User: The target is a DUF3263 domain-containing protein from Gordonia, possibly just one domain of it: MARSATVGHADELIRFARAWAPFGGPGDEVFVTFGVGQAEFYQRVMSALATNSGGLPVCEAADLQRHCRRQLALLRAGARPSR

The starting design is a 94-residue minibinder: SHLTPEQRRRVLEIIDEVFRERPGVDPRDIEELRRAAEEAFEVIDRARSRDEVERAAFQFRKRSYFVRRKYGIDSRDPRVYSKLLELKNILLGQ

Predicted complex (target, then binder):
Amino acid sequence: MARSATVGHADELIRFARAWAPFGGPGDEVFVTFGVGQAEFYQRVMSALATNSGGLPVCEAADLQRHCRRQLALLRAGARPSR
Amino acid sequence: SHLTPEQRRRVLEIIDEVFRERPGVDPRDIEELRRAAEEAFEVIDRARSRDEVERAAFQFRKRSYFVRRKYGIDSRDPRVYSKLLELKNILLGQ
Repeated sequence: MARSATVGHADELIRFARAWAPFGGPGDEVFVTFGVGQAEFYQRVMSALATNSGGLPVCEAADLQRHCRRQLALLRAGARPSR
Repeated sequence: SHLTPEQRRRVLEIIDEVFRERPGVDPRDIEELRRAAEEAFEVIDRARSRDEVERAAFQFRKRSYFVRRKYGIDSRDPRVYSKLLELKNILLGQ
């Protein structure tokens, strides 16, 4: 069963999202790193957090999930903070 | 965990190539990126763990991203993307 995210890949997604979150998100660096767009990236990070991948404390996981939802909302509204 | 002189030269070349077609780029921004790359080389050269390598690469790529955004350089342009991917692979040993 092929998935685009494995356990090790899920940890990578979370680490990348955490590293970039203080700076407003990675923008187009996500495409260079993972070959996907920003919306797909944030969806994958939230899926990884939902399975408790990365072993984050509850508050940090919640903060990161909130960040991802905000970024997705901005992308869907046509706002492009990384442009 | 060591970058060869050829790999270091190639990273510096990529920095120049990414900005080559953009008129009006401040040379001080390019010099800043070259200096940041050299800082990353030193950290990677001394790194004792995979995490240290990834952190050093992140610091450079973050700096590079903000300069590219300043000049509107599109990472999805195939010519830009291929160079950025090569640079990432060099720094991360991939």

How does it sit on the target?

Advisor: The prediction gives it no reliable placement. All structures and outcomes discussed here are computed, and none has been measured.

User: What does the first round, Y81K in the binder's helix 4, do?

Advisor: Y81K ranks worse than the start. An aromatic ring gives way to a flexible, charged chain, but neither version docks convincingly, so contacts cannot explain the loss.

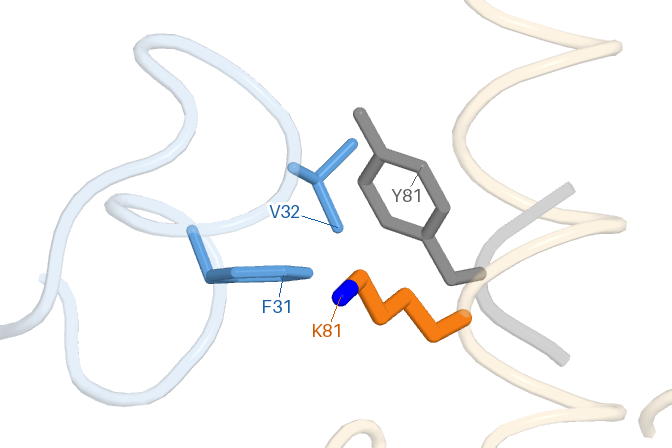
Y81K near target F31 and V32, with the old side chain gray, the new one orange and target residues blue. Here and below, any dashes link polar atoms that lie close in one sampled model; a bond that most other predictions lack is treated as absent in the text.

User: And F58Y, in helix 3?

Advisor: F58Y is a predicted loss. It adds a hydroxyl to the ring, and the binder's placement stays uncertain. The start remains the running best.

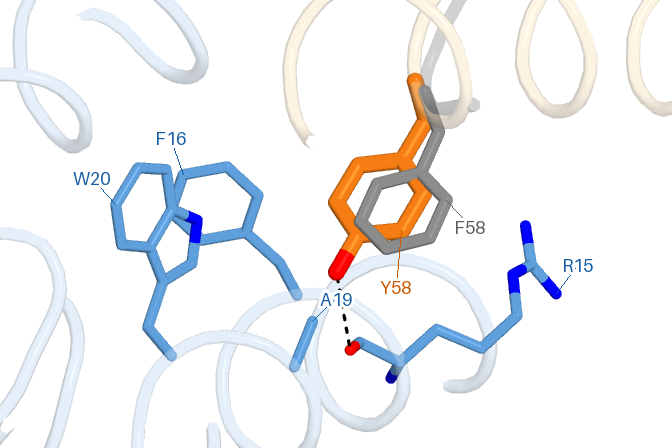
F58Y with target R15, F16, A19 and W20, the old binder laid onto the new pose.

User: What about Q59W and L85V together?

Advisor: The pair is predicted to improve binding and becomes the running best. A credible pose appears, with the compact, nonpolar V85 of helix 4 against target V32, while W59 in helix 3 has no consistent partner. Since the changes arrive together, neither can take the credit.

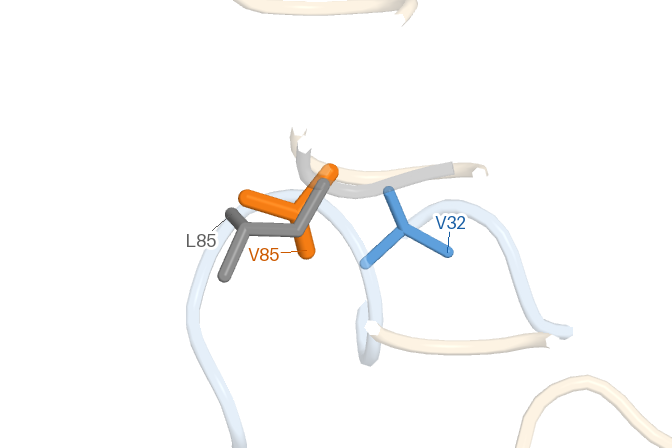
L85V beside target V32.

User: How does F58I fare on that design?

Advisor: F58I ranks worse and is dropped. The phenylalanine rests on a hydrophobic patch formed by target A19, W20 and F23. With the smaller, branched isoleucine, the binder no longer has a dependable pose.

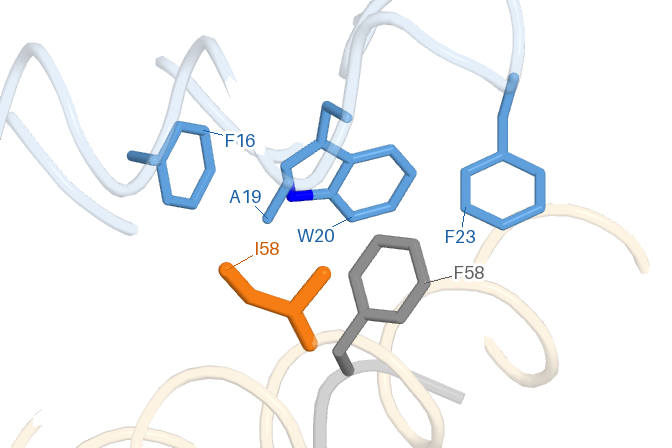
F58I with target F16, A19, W20 and F23.

User: What happens with S75A, in a binder loop?

Advisor: S75A brings a large predicted gain and is kept. Serine touches and hydrogen-bonds to target D28. Alanine stays against D28 and makes a hydrogen bond through the backbone. The hydroxyl thus appears dispensable, and a plain methyl may let the loop sit better against the aspartate.

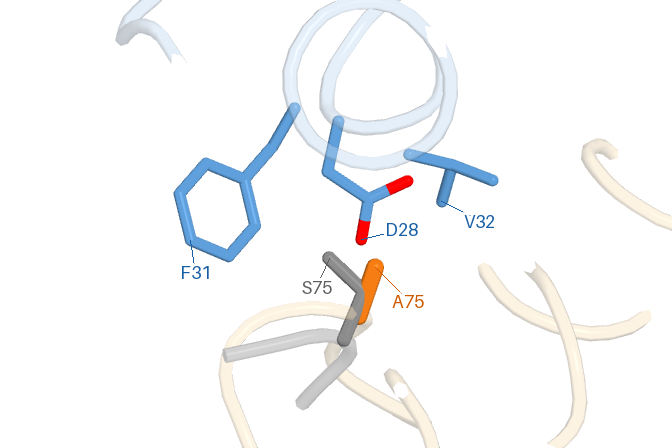
S75A with target D28, F31 and V32.

User: And its neighbor, with R76A?

Advisor: R76A is expected to be a much weaker binder. Arginine lies against target F31, whereas alanine makes no lasting contact. The methyl is probably too short to cover that ring.

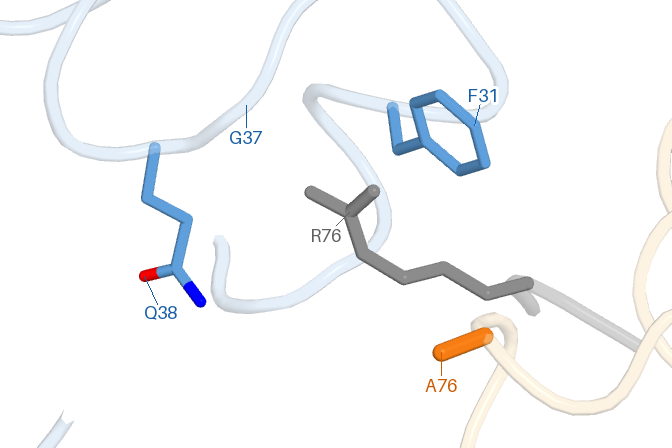
R76A with target F31, G37 and Q38.

User: What does R61I do in helix 3?

Advisor: R61I ranks far worse. Arginine forms a salt bridge with target E29 and a hydrogen bond to T33. Isoleucine can do neither, and the pose becomes uncertain, which suggests that these polar links help locate the helix.

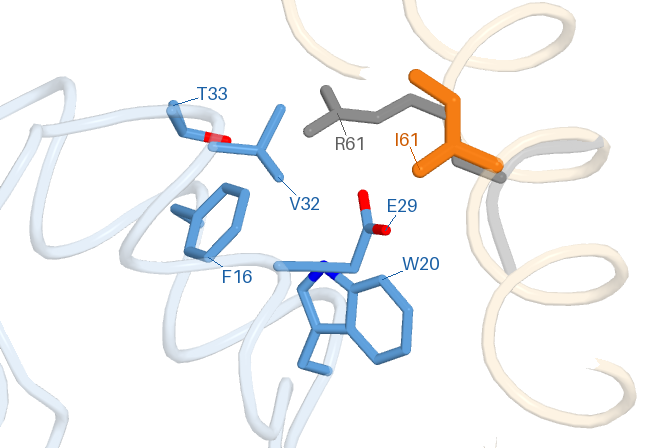
R61I with target F16, W20, E29, V32 and T33, the variant laid onto the earlier design's pose.

User: What if F58I is made on the design carrying A75?

Advisor: Here F58I is a predicted gain, and it joins the running best. Isoleucine covers the same target A19, W20 and F23 as phenylalanine. Nearby, binder R61 gains contact with target W20 and E29, and binder K62 hydrogen-bonds to the backbone of target F23. Binder Y65 loses its packing on target W20, P26 and E29.

Only S75A separates this from the earlier attempt. Perhaps, once that loop is seated, a smaller side chain lets helix 3 settle differently without losing its place.

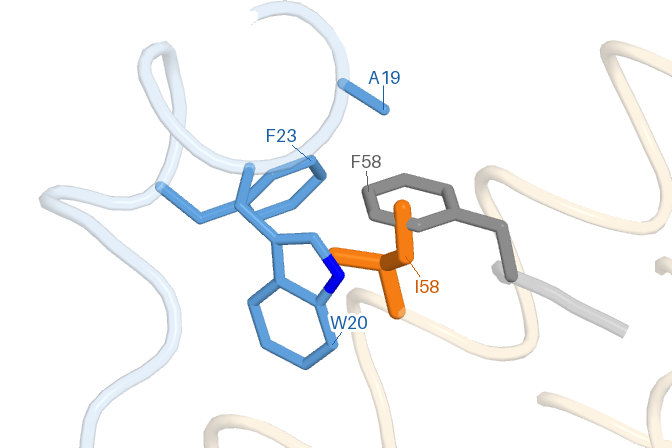
F58I with target A19, W20 and F23.

User: How about F66E, also in helix 3?

Advisor: F66E makes a better predicted binder and is carried forward. Neither residue touches the target consistently, so the contacts leave the gain unexplained. Glutamate may simply suit the binder's surface better than an aromatic ring.

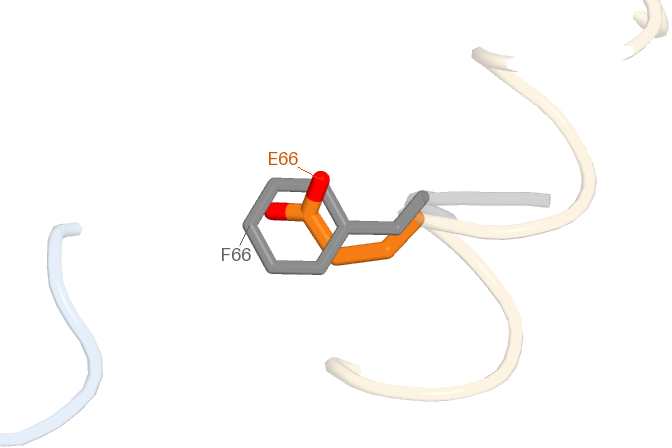
F66E, with no target residue close enough to be drawn.

User: What comes of I58V with Y65H?

Advisor: Together they are predicted to impair binding severely. Valine still meets target A19, W20 and F23. Tyrosine lies on target G27 and D28, while histidine keeps G27 and hydrogen-bonds to D28.

Elsewhere, binder W59 leaves target F23, binder K62 loses its hydrogen bond to the target G25 backbone, and binder A75 loses its bond to D28. Binder K88 gains contact with target T33, but binder R50 comes close to the like-charged target R15. The disturbance is widespread and cannot be assigned to either change alone.

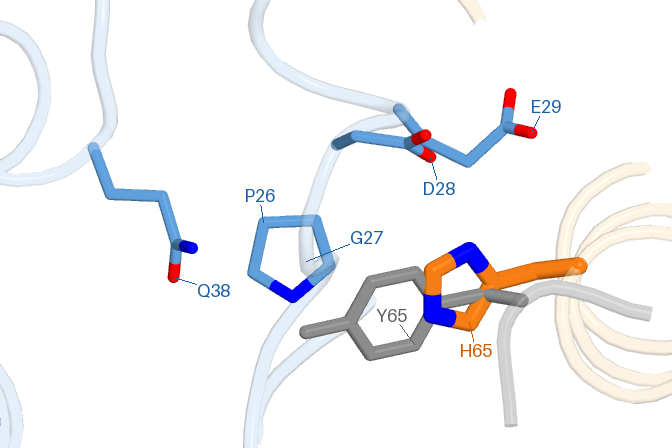
Y65H with target P26, G27, D28, E29 and Q38.

User: And D74S, in the binder loop?

Advisor: D74S ranks about the same and is not kept. Aspartate sits near target D28, another negative charge, while serine only grazes it. Removing that apparent repulsion brings no clear benefit, so it may cost little.

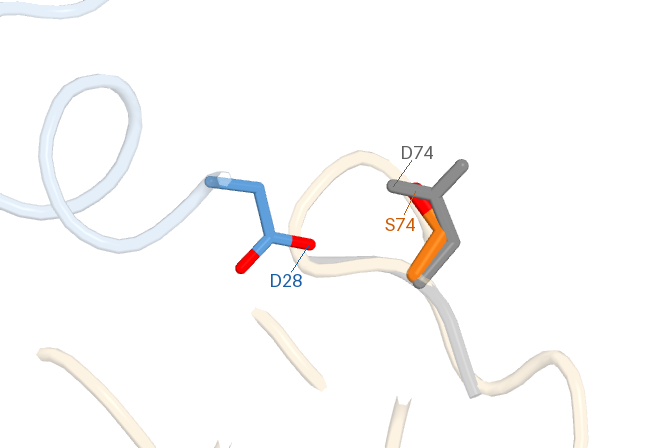
D74S beside target D28.

User: What about R55L with I58V, both in helix 3?

Advisor: That combination is a large predicted loss. Arginine 55 leans on target F23, but leucine finds no stable contact. Valine keeps target W20 and F23 while losing A19, and binder K62 no longer bonds to the F23 backbone. Shorter side chains plausibly leave the patch underfilled. Both pairs containing I58V fare badly, though it is never tested alone.

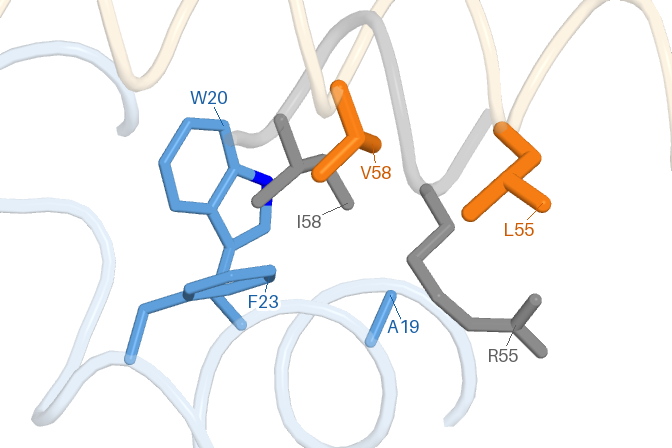
I58V and R55L with target A19, W20 and F23.

User: What does Y65E do?

Advisor: Y65E leaves predicted binding essentially unchanged, so Y65 stays. Tyrosine contacts target G27 and D28. Glutamate contacts G27 and E29 and brings its charge close to D28, while binder K62 loses its bond to the target F23 backbone. The position seems tolerant and does not appear to need a ring.

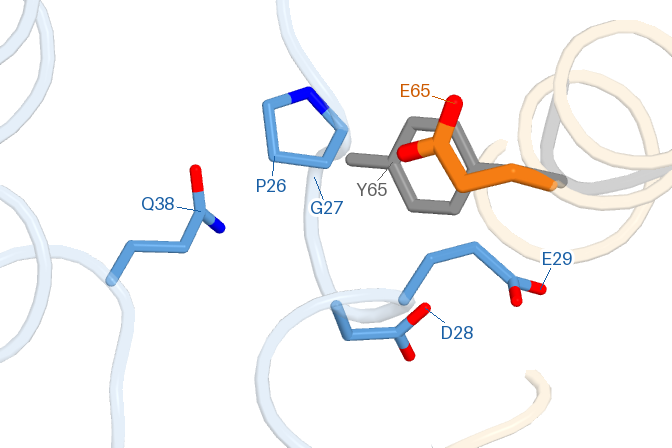
Y65E with target P26, G27, D28, E29 and Q38.

User: How do R68N and V85H fare together?

Advisor: They give a far poorer predicted binder. Arginine 68, in helix 3, forms salt bridges with target D28 and E29, while V85 by now only brushes target V32. With both replaced, no trustworthy pose remains. A short, neutral asparagine cannot supply those bridges, but the bulkier histidine could also be responsible.

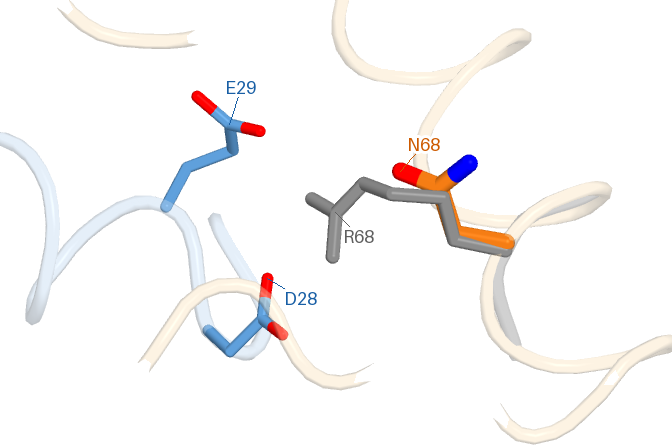
R68N with target D28 and E29, the variant laid onto the earlier design's pose.

User: And R55S with K62L?

Advisor: This pair ranks far worse. Serine loses the contact that arginine 55 makes with target F23. Lysine 62, also in helix 3, lies along target W20 and F23 and hydrogen-bonds to the backbone of F23 and G25. Leucine keeps only the packing on F23. The binder shifts, and its W59 comes off F23 too.

Lysine seems well suited here, with a carbon chain for the rings and an amine for the backbone, although this round does not isolate its contribution.

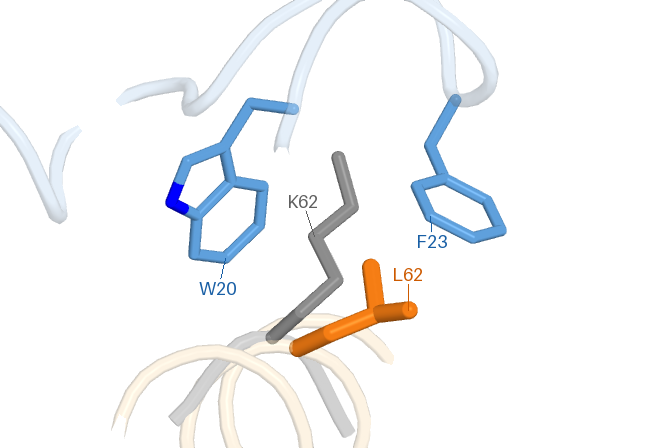
K62L with target W20 and F23, the old binder laid onto the new pose.

User: What if I58F puts the phenylalanine back?

Advisor: I58F is expected to bind much more weakly. Both residues touch target A19, W20 and F23, so the partners alone do not explain it. The result agrees with the earlier gain from isoleucine alongside A75, and suggests that shape matters more than bulk in this pose.

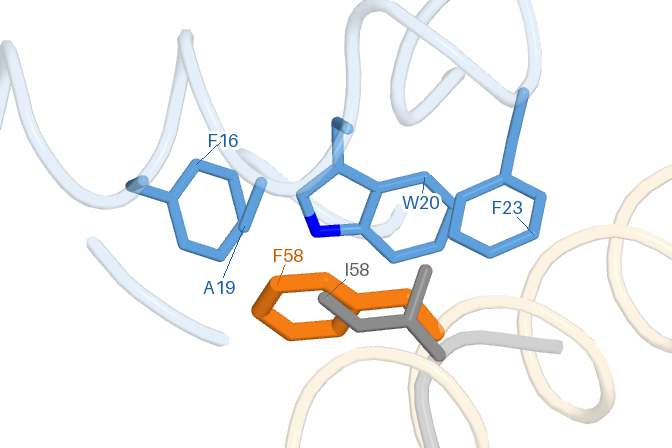
I58F with target F16, A19, W20 and F23.

User: What about R76E?

Advisor: R76E ranks about level with the running best, which keeps arginine. Glutamate lies against target F31 just as arginine does. Since reversing the charge is tolerated and alanine is not, the likely requirement is enough length to reach the ring.

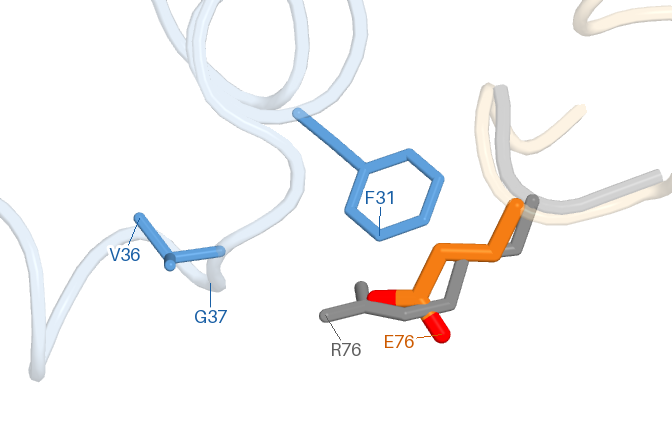
R76E with target F31, V36 and G37.

User: Which design is best overall?

Advisor: The one carrying F58I, Q59W, F66E, S75A and L85V, which ranks far better than the start and has a confidently predicted interface: SHLTPEQRRRVLEIIDEVFRERPGVDPRDIEELRRAAEEAFEVIDRARSRDEVERAAIWFRKRSYEVRRKYGIDARDPRVYSKLVELKNILLGQ

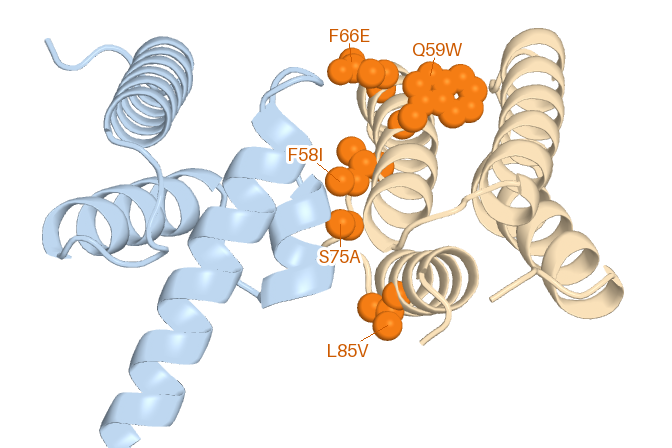
The whole final complex, with the target pale blue, the binder pale orange and side chains that differ from the start as orange spheres.

User: So what does this target want from a binder?

Advisor: The predictions favor a helix that covers the target's hydrophobic A19, W20 and F23 and offers positive charge to its acidic D28 and E29. On the binder, isoleucine suits position 58 once A75 is present, with R55, W59 and K62 gathered around target F23 and K62 also bonding to the target's backbone. Binder R61 pairs with target E29, and binder R68 with both D28 and E29.

In the binder's loop, the predictions favor a small alanine at 75 against target D28 and a long side chain at 76 against target F31. Binder Y81, L84 and K88 cover target V32, and binder D51 and E54 form salt bridges with target R15, though the rounds do not establish what these contacts are worth. Binder positions 65 and 74 allow some variation, and glutamate is preferred to phenylalanine at 66, outside the steady contacts.

The predictions argue against isoleucine at 61, alanine at 76 and a return to phenylalanine at 58. Valine at 58 and replacements for R55, K62 or R68 also look risky, but that evidence comes only from paired changes.